# Side-chain preferences of a minibinder against a streptococcal NrdI-like protein

An arginine in a surface loop marks the binding site on the putative NrdI-like protein of *Streptococcus pyogenes*, offering both a positive charge and a long aliphatic stem. The structures and outcomes described here are all predictions, unsupported by any measurement of affinity.

Target sequence: MTDLTLIFISLSGNTLSFVRRLSQYLAEKHHIQTKTINIKELHHETFPVMESFVAILPTYLEGGNGIDSGKVEILTNPLGDFIAAHDNVKHCLGIIGSGNKNFNHQYCLTAKQYAKRFGFPMLGDFELRGTNADIERLAQVIVARLTADQQS

Starting 66-residue minibinder: NKKLKKFKKYFKAVEEFKKTDAYKKFYGDDDDVSDAEVIEAAAYILIGMASYKANQEFLKFYKEQQ

Modelled complex:
Amino acid sequence: MTDLTLIFISLSGNTLSFVRRLSQYLAEKHHIQTKTINIKELHHETFPVMESFVAILPTYLEGGNGIDSGKVEILTNPLGDFIAAHDNVKHCLGIIGSGNKNFNHQYCLTAKQYAKRFGFPMLGDFELRGTNADIERLAQVIVARLTADQQS
Amino acid sequence: NKKLKKFKKYFKAVEEFKKTDAYKKFYGDDDDVSDAEVIEAAAYILIGMASYKANQEFLKFYKEQQ
Repeated sequence: MTDLTLIFISLSGNTLSFVRRLSQYLAEKHHIQTKTINIKELHHETFPVMESFVAILPTYLEGGNGIDSGKVEILTNPLGDFIAAHDNVKHCLGIIGSGNKNFNHQYCLTAKQYAKRFGFPMLGDFELRGTNADIERLAQVIVARLTADQQS
Repeated sequence: NKKLKKFKKYFKAVEEFKKTDAYKKFYGDDDDVSDAEVIEAAAYILIGMASYKANQEFLKFYKEQQ
């Protein structure tokens, strides 16, 4: 029985680690069963997602200098394509972005761009693979969002 | 040997990163830590570089030296 799907894309393993740990934490502490989908493994295929989902997106930008250049998403476009396909956007509860705060205005920029593009909220952010505190904090955000969605 | 000099910068950055408080914060308690994620973090924090391609080139070299 799946209560929520976590849809993400992972290139270096940081996001995979976060999602794996978040999924375990949601099951153990909140009794929420999750399905995980790594878009990287779909090789550009898309399909309808019938369950509510949260998107989780690392930041890769062309030519970034950490200030005001490099606003164009690279490498992670398949996640946006997946969300746009099959009206999947209607099932998205929101997006969590990741990056490194060393890059200032570029930090989580692609996730912010997705939130604007698709009209769903940005639920939060974390750096690299995230800490255990990040997992606990973002699990609570997800639970609150899922509860609010079920009540509307 | 330009490649080797470029990779010496990466190698130094990875080894120094493992000694930092940032490394302990993100990776120090976990058993399941990949070379790819540590290389990416070291490049971000110590080199100030955001090039996935360069990180992957170094990862291949790094694995060949193990």

Each variant is built on the baseline, the best design so far. Edits are made to the binder, and the contact partners named belong to the target.

## 1. E40K/Y44R/M49W

In binder helix 3, Glu40 hydrogen-bonds to Ser12, Asn14 and Tyr60, while Tyr44 rests against Asn100, Phe103 and Leu128. The binder's loop residue Met49 grazes Phe103. The edits are predicted to destabilize the complex severely, and no reliable pose emerges. Reversing the charge in a hydrogen-bond network and removing an aromatic ring are both plausible causes.

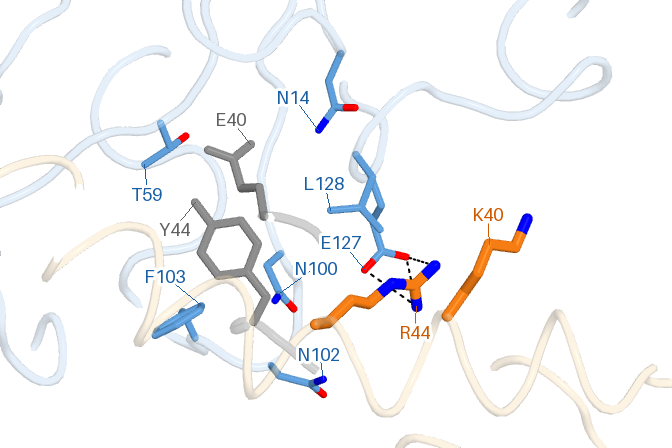
Y44R and E40K, with old side chains gray and new ones orange, near target Asn14, Asn100 and Phe103 in blue. Throughout, dashed lines are the polar contacts of just the one model drawn; the text goes by what most predictions agree on, which may be fewer bonds.

## 2. E37M/Y44W

Binder Glu37, in helix 3, lies against Gly13 and Asn14, shares a backbone hydrogen bond with Ser12 and forms a salt bridge with Arg129. Binder Tyr44 covers the patch around Phe103. The modelled interface improves, and this variant becomes the baseline.

Met37 gives up the salt bridge and Ser12 bond, instead lying along Arg129 and making a backbone hydrogen bond with Asn14. Trp44 keeps the tyrosine's partners, reaches Tyr60 and Gly99, and adds a backbone hydrogen bond with Asn102. Broader nonpolar contact probably helps, although the edits cannot be credited separately.

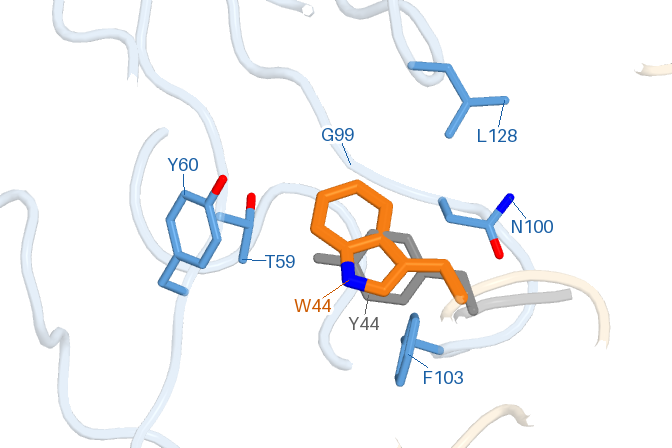
Y44W among target Tyr60, Gly99, Asn100, Phe103 and Leu128.

## 3. W44V/G48R

Binder Trp44 spans the surface from Tyr60 to Leu128, and Gly48, in the following loop, brushes Phe103. This variant underperforms badly in silico, leaving the binder's placement uncertain. Valine probably cannot fill the indole's space, and arginine may crowd or strain the loop.

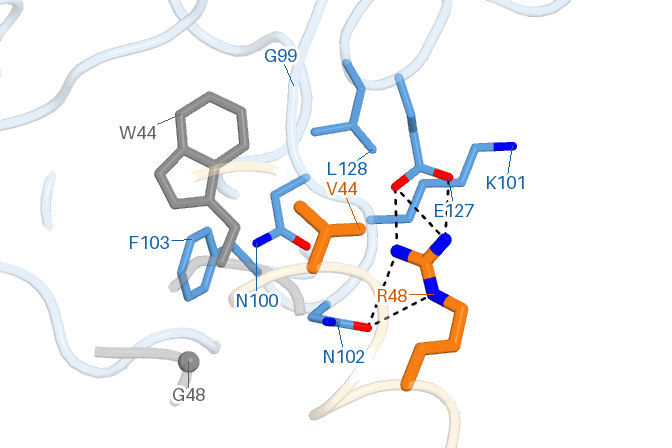
W44V and G48R near target Asn100, Asn102 and Phe103.

## 4. F26Y/A36S

Phe26, in binder helix 2, lies across Glu127, Leu128, Gly130 and Thr131, with a backbone hydrogen bond to Arg129. Ala36, in helix 3, only just reaches Ser12. The modelled interaction gets stronger, and both edits are kept.

Tyr26 repeats the phenylalanine's contacts, whereas Ser36 gains a hydrogen bond to the Ser12 backbone. A small hydroxyl suits an exposed peptide group, making this the more visible explanation, though Tyr26 may contribute.

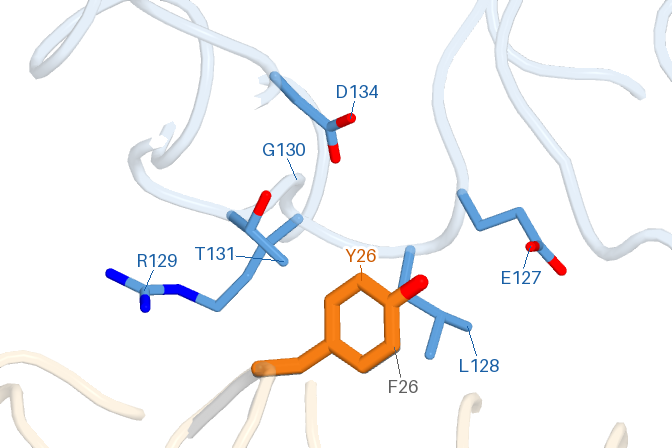
F26Y beside the target segment from Glu127 to Thr131.

## 5. Y26V/Y27L/I45Y

Binder Tyr26 covers the Arg129 loop, and neighbouring Tyr27 contacts Leu128 and Arg129 while hydrogen-bonding to Asn14. Binder Ile45 lightly meets Asn100, Asn102 and Leu128. The modelled interface deteriorates sharply, with no dependable binding geometry. Losing the helix 2 rings may remove an anchor, and tyrosine may be too bulky at position 45.

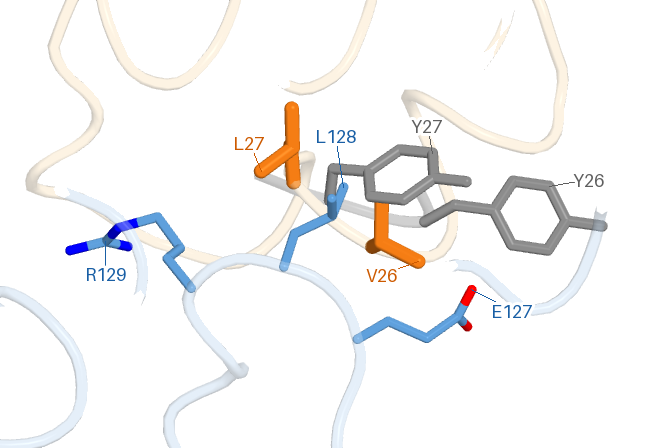
Y26V and Y27L near target Glu127, Leu128 and Arg129, with the old binder laid onto the new pose.

## 6. Y27D/M37N

Binder Tyr27 and Met37 each touch both Asn14 and Arg129. Replacing them makes the modelled interaction far weaker, and the pose cannot be trusted. Short polar side chains presumably fail to bridge these parts of the site, even though aspartate complements the arginine's charge.

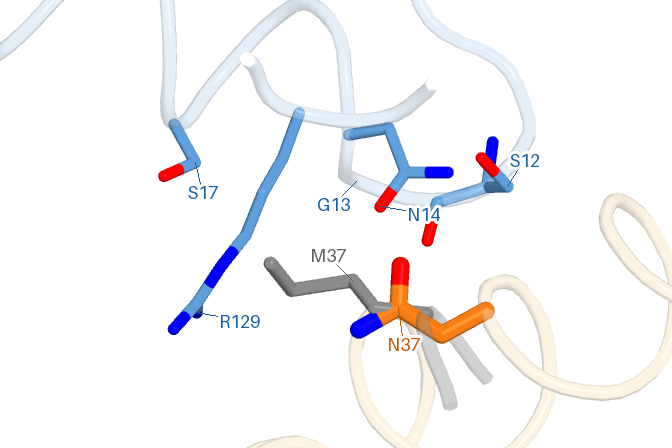
M37N near target Gly13, Asn14 and Arg129.

## 7. M37E/M49Q

Binder Met37 sits against Gly13, Asn14 and Arg129, while Met49 skims Phe103. The pair of edits is predicted to destabilize the complex greatly.

Glu37 regains the backbone bond with Ser12 but does not engage Arg129, and Gln49 has no lasting partner. Binder Tyr27 also loses Leu128. Removing methionine from the arginine's side is a likely cost, although the contact changes look modest for so large a decline.

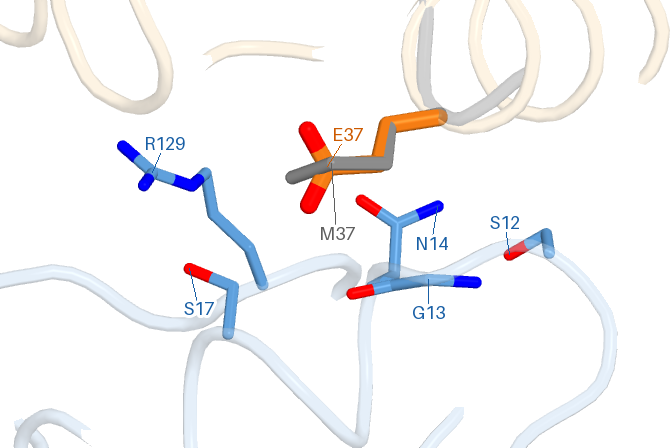
M37E with target Ser12, Asn14 and Arg129.

## 8. I45V/I47L/M49N

In binder helix 3, Ile45 has only glancing contact with Asn100, Asn102 and Leu128, and Ile47 has no persistent partner. Binder Met49 sits at the edge of Phe103. The variant outperforms the baseline in silico and replaces it.

Val45 settles against Leu128 and makes a backbone hydrogen bond with Asn102, while binder Ala50 gains Gly64. Leu47 and Asn49 add no contacts. The smaller valine may let the helix seat more closely, but indirect effects of the other edits remain possible.

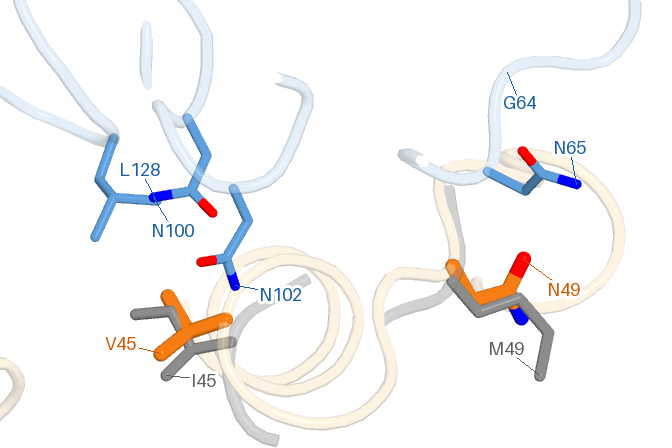
I45V and M49N near target Gly64, Asn102 and Leu128.

## 9. M37E/W44H/Y52K

Binder Met37 lies along Arg129, and Trp44 fills the Phe103 patch. Tyr52, in binder helix 4, contacts Leu11, Tyr60 and Leu75 and hydrogen-bonds to the Leu11 backbone. A much weaker modelled interaction results.

Glu37 forms a salt bridge with Arg129, but His44 retains only Phe103 and the Asn102 bond, and Lys52 loses Tyr60 and the hydrogen bond. Binder Ala50 also leaves its partners. The ion pair apparently cannot offset the lost packing.

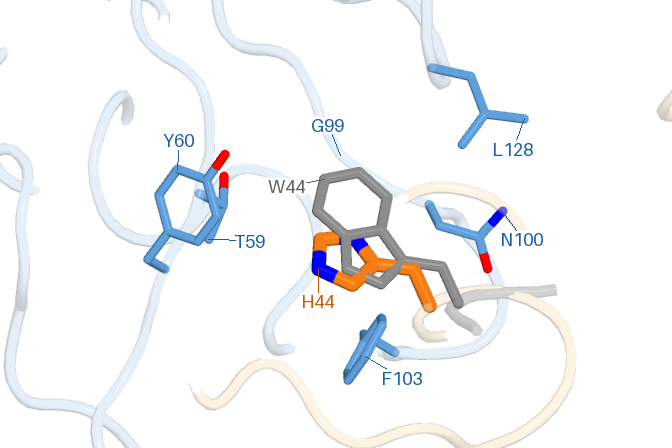
W44H among target Tyr60, Asn100, Phe103 and Leu128.

## 10. S36Y/M37Q

Binder Ser36 bonds to the Ser12 backbone, and Met37 reaches from Gly13 to Arg129. With these edits, the modelled interface deteriorates greatly.

Tyr36 leans on Ser12 without the hydrogen bond. Gln37 bonds to Gly13 and Asn14 but leaves Arg129, and binder Val45 loses Asn102 and Leu128. The bulky ring may displace helix 3, outweighing the new polar contacts.

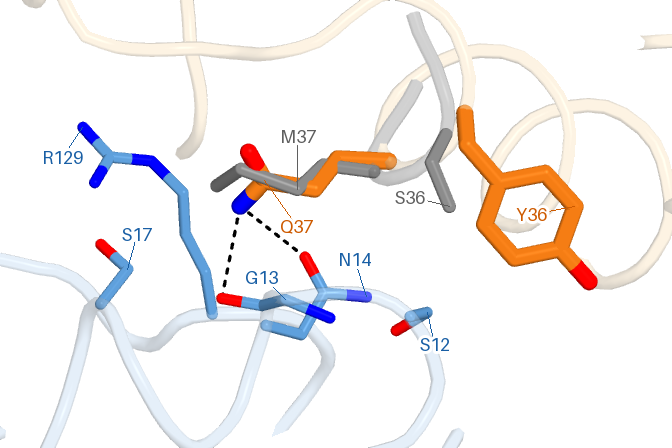
M37Q and S36Y near target Ser12, Gly13 and Asn14.

## 11. Y26F/V33I/S36E

Binder Tyr26 covers the Arg129 loop, loop residue Val33 has no regular partner, and Ser36 bonds to Ser12. In silico, the variant underperforms.

Phe26 keeps the same contacts and Ile33 gains Arg129, but Glu36 scarcely meets Ser12. Binder Trp44 and Val45 both lose Leu128. As in variant 10, replacing the serine accompanies losses farther along helix 3, suggesting that it helps position the helix.

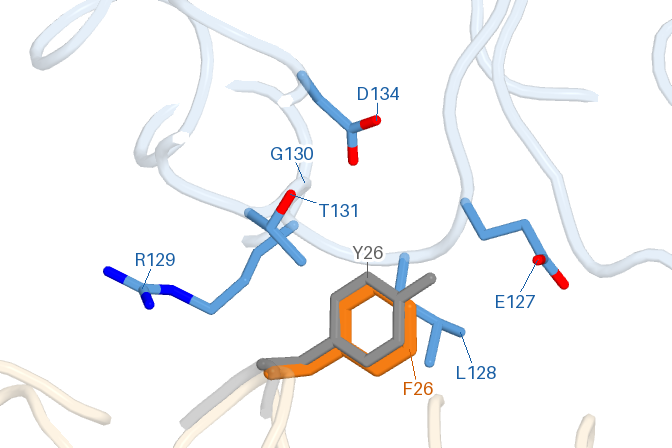
Y26F beside target Glu127, Arg129 and Thr131.

## 12. M37T/A50Y

Binder Met37 contacts Gly13, Asn14 and Arg129, and loop residue Ala50 nestles against Gly64 and Phe103. These edits are predicted to destabilize the complex.

Thr37 gains a backbone bond with Ser12 but misses Arg129. Tyr50 touches Asn65, Asn102 and Phe103, while binder Trp44 loses the latter two. The new ring may therefore compete with the tryptophan for the same surface.

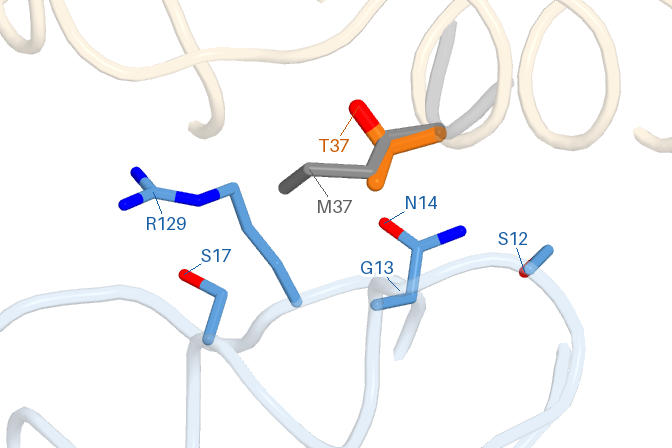
M37T near target Ser12, Gly13 and Arg129.

## 13. M37E/V45D/A50P

On the binder, Met37 meets Arg129, Val45 meets Leu128 and Asn102, and Ala50 meets Gly64 and Phe103. The variant underperforms by a wide margin in silico.

Glu37 pairs with Arg129, and Asp45 hydrogen-bonds to Asn100 and Asn102 but loses Leu128. Pro50 makes no sustained contact. Desolvating the carboxylates may cost more than their bonds return, and proline may distort the loop.

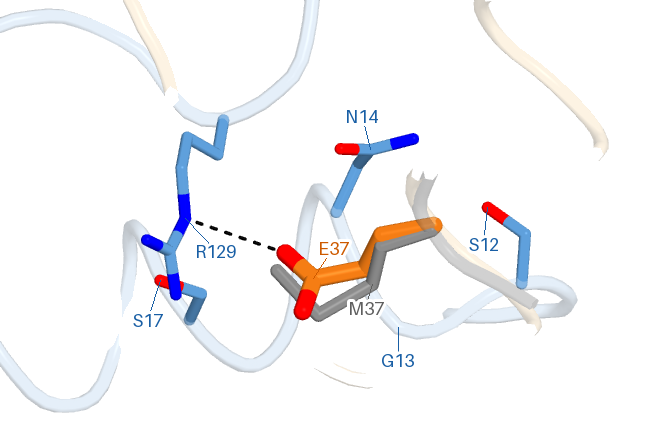
M37E beside target Gly13, Asn14 and Arg129.

## 14. M37E/W44S

Binder Met37 flanks Arg129, while Trp44 contacts Tyr60, Gly99, Asn100, Phe103 and Leu128. The modelled interaction gets weaker, so the baseline stands.

Glu37 forms the salt bridge, but Ser44 reaches only Asn100, to which it hydrogen-bonds. As in variants 9 and 13, binder Glu40 loses its Asn14 bond. Reduced packing probably matters, though the contacts do not explain why the decline is milder than in variant 7.

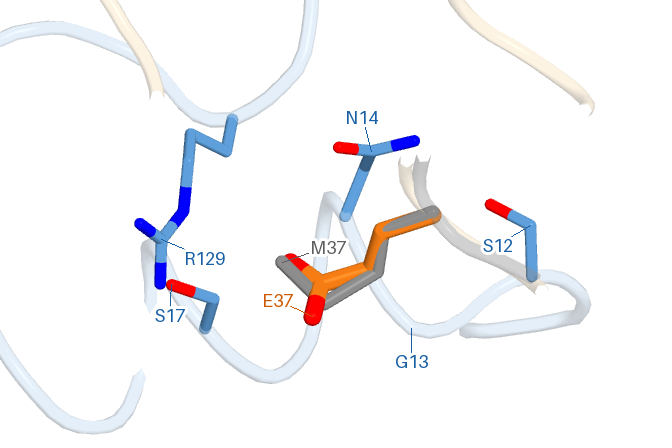
M37E with target Ser12, Gly13, Asn14 and Arg129.

## What the predictions favor

The best design is variant 8, which carries F26Y/A36S/E37M/Y44W/I45V/I47L/M49N and far outperforms the starting design in silico.

Final sequence: NKKLKKFKKYFKAVEEFKKTDAYKKYYGDDDDVSDSMVIEAAAWVLLGNASYKANQEFLKFYKEQQ

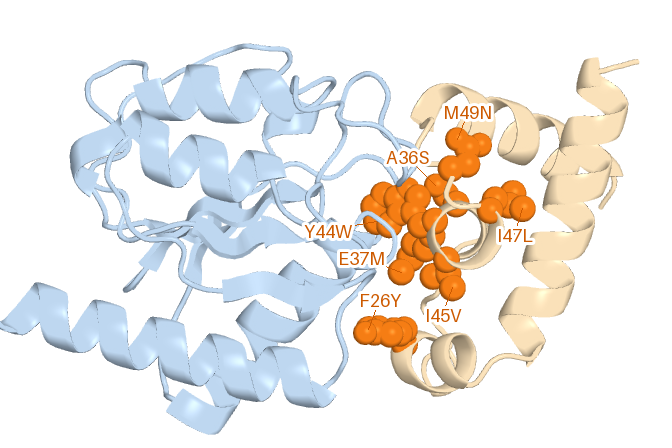
The final complex, with the target pale blue, the binder pale orange and side chains that differ from the start as orange spheres.

Binder helix 3 carries the centre of the modelled interface. The predictions favor a small hydrogen-bonding serine at position 36, a flexible nonpolar methionine at 37, and glutamate at 40 to link target Ser12, Asn14 and Tyr60. They also favor a broad tryptophan at 44, with compact nonpolar residues at 45 and 50. On the flanks, aromatic rings at 26 and 27 cover the target's Arg129 loop, and tyrosine at 52 covers target Leu11, Tyr60 and Leu75.

Because every variant combines edits, these preferences remain inferences. The predictions argue against shrinking the aromatic anchors, adding bulk at 36, 45 or 50, and trading nonpolar contact for charge, even where target Arg129 offers a salt bridge.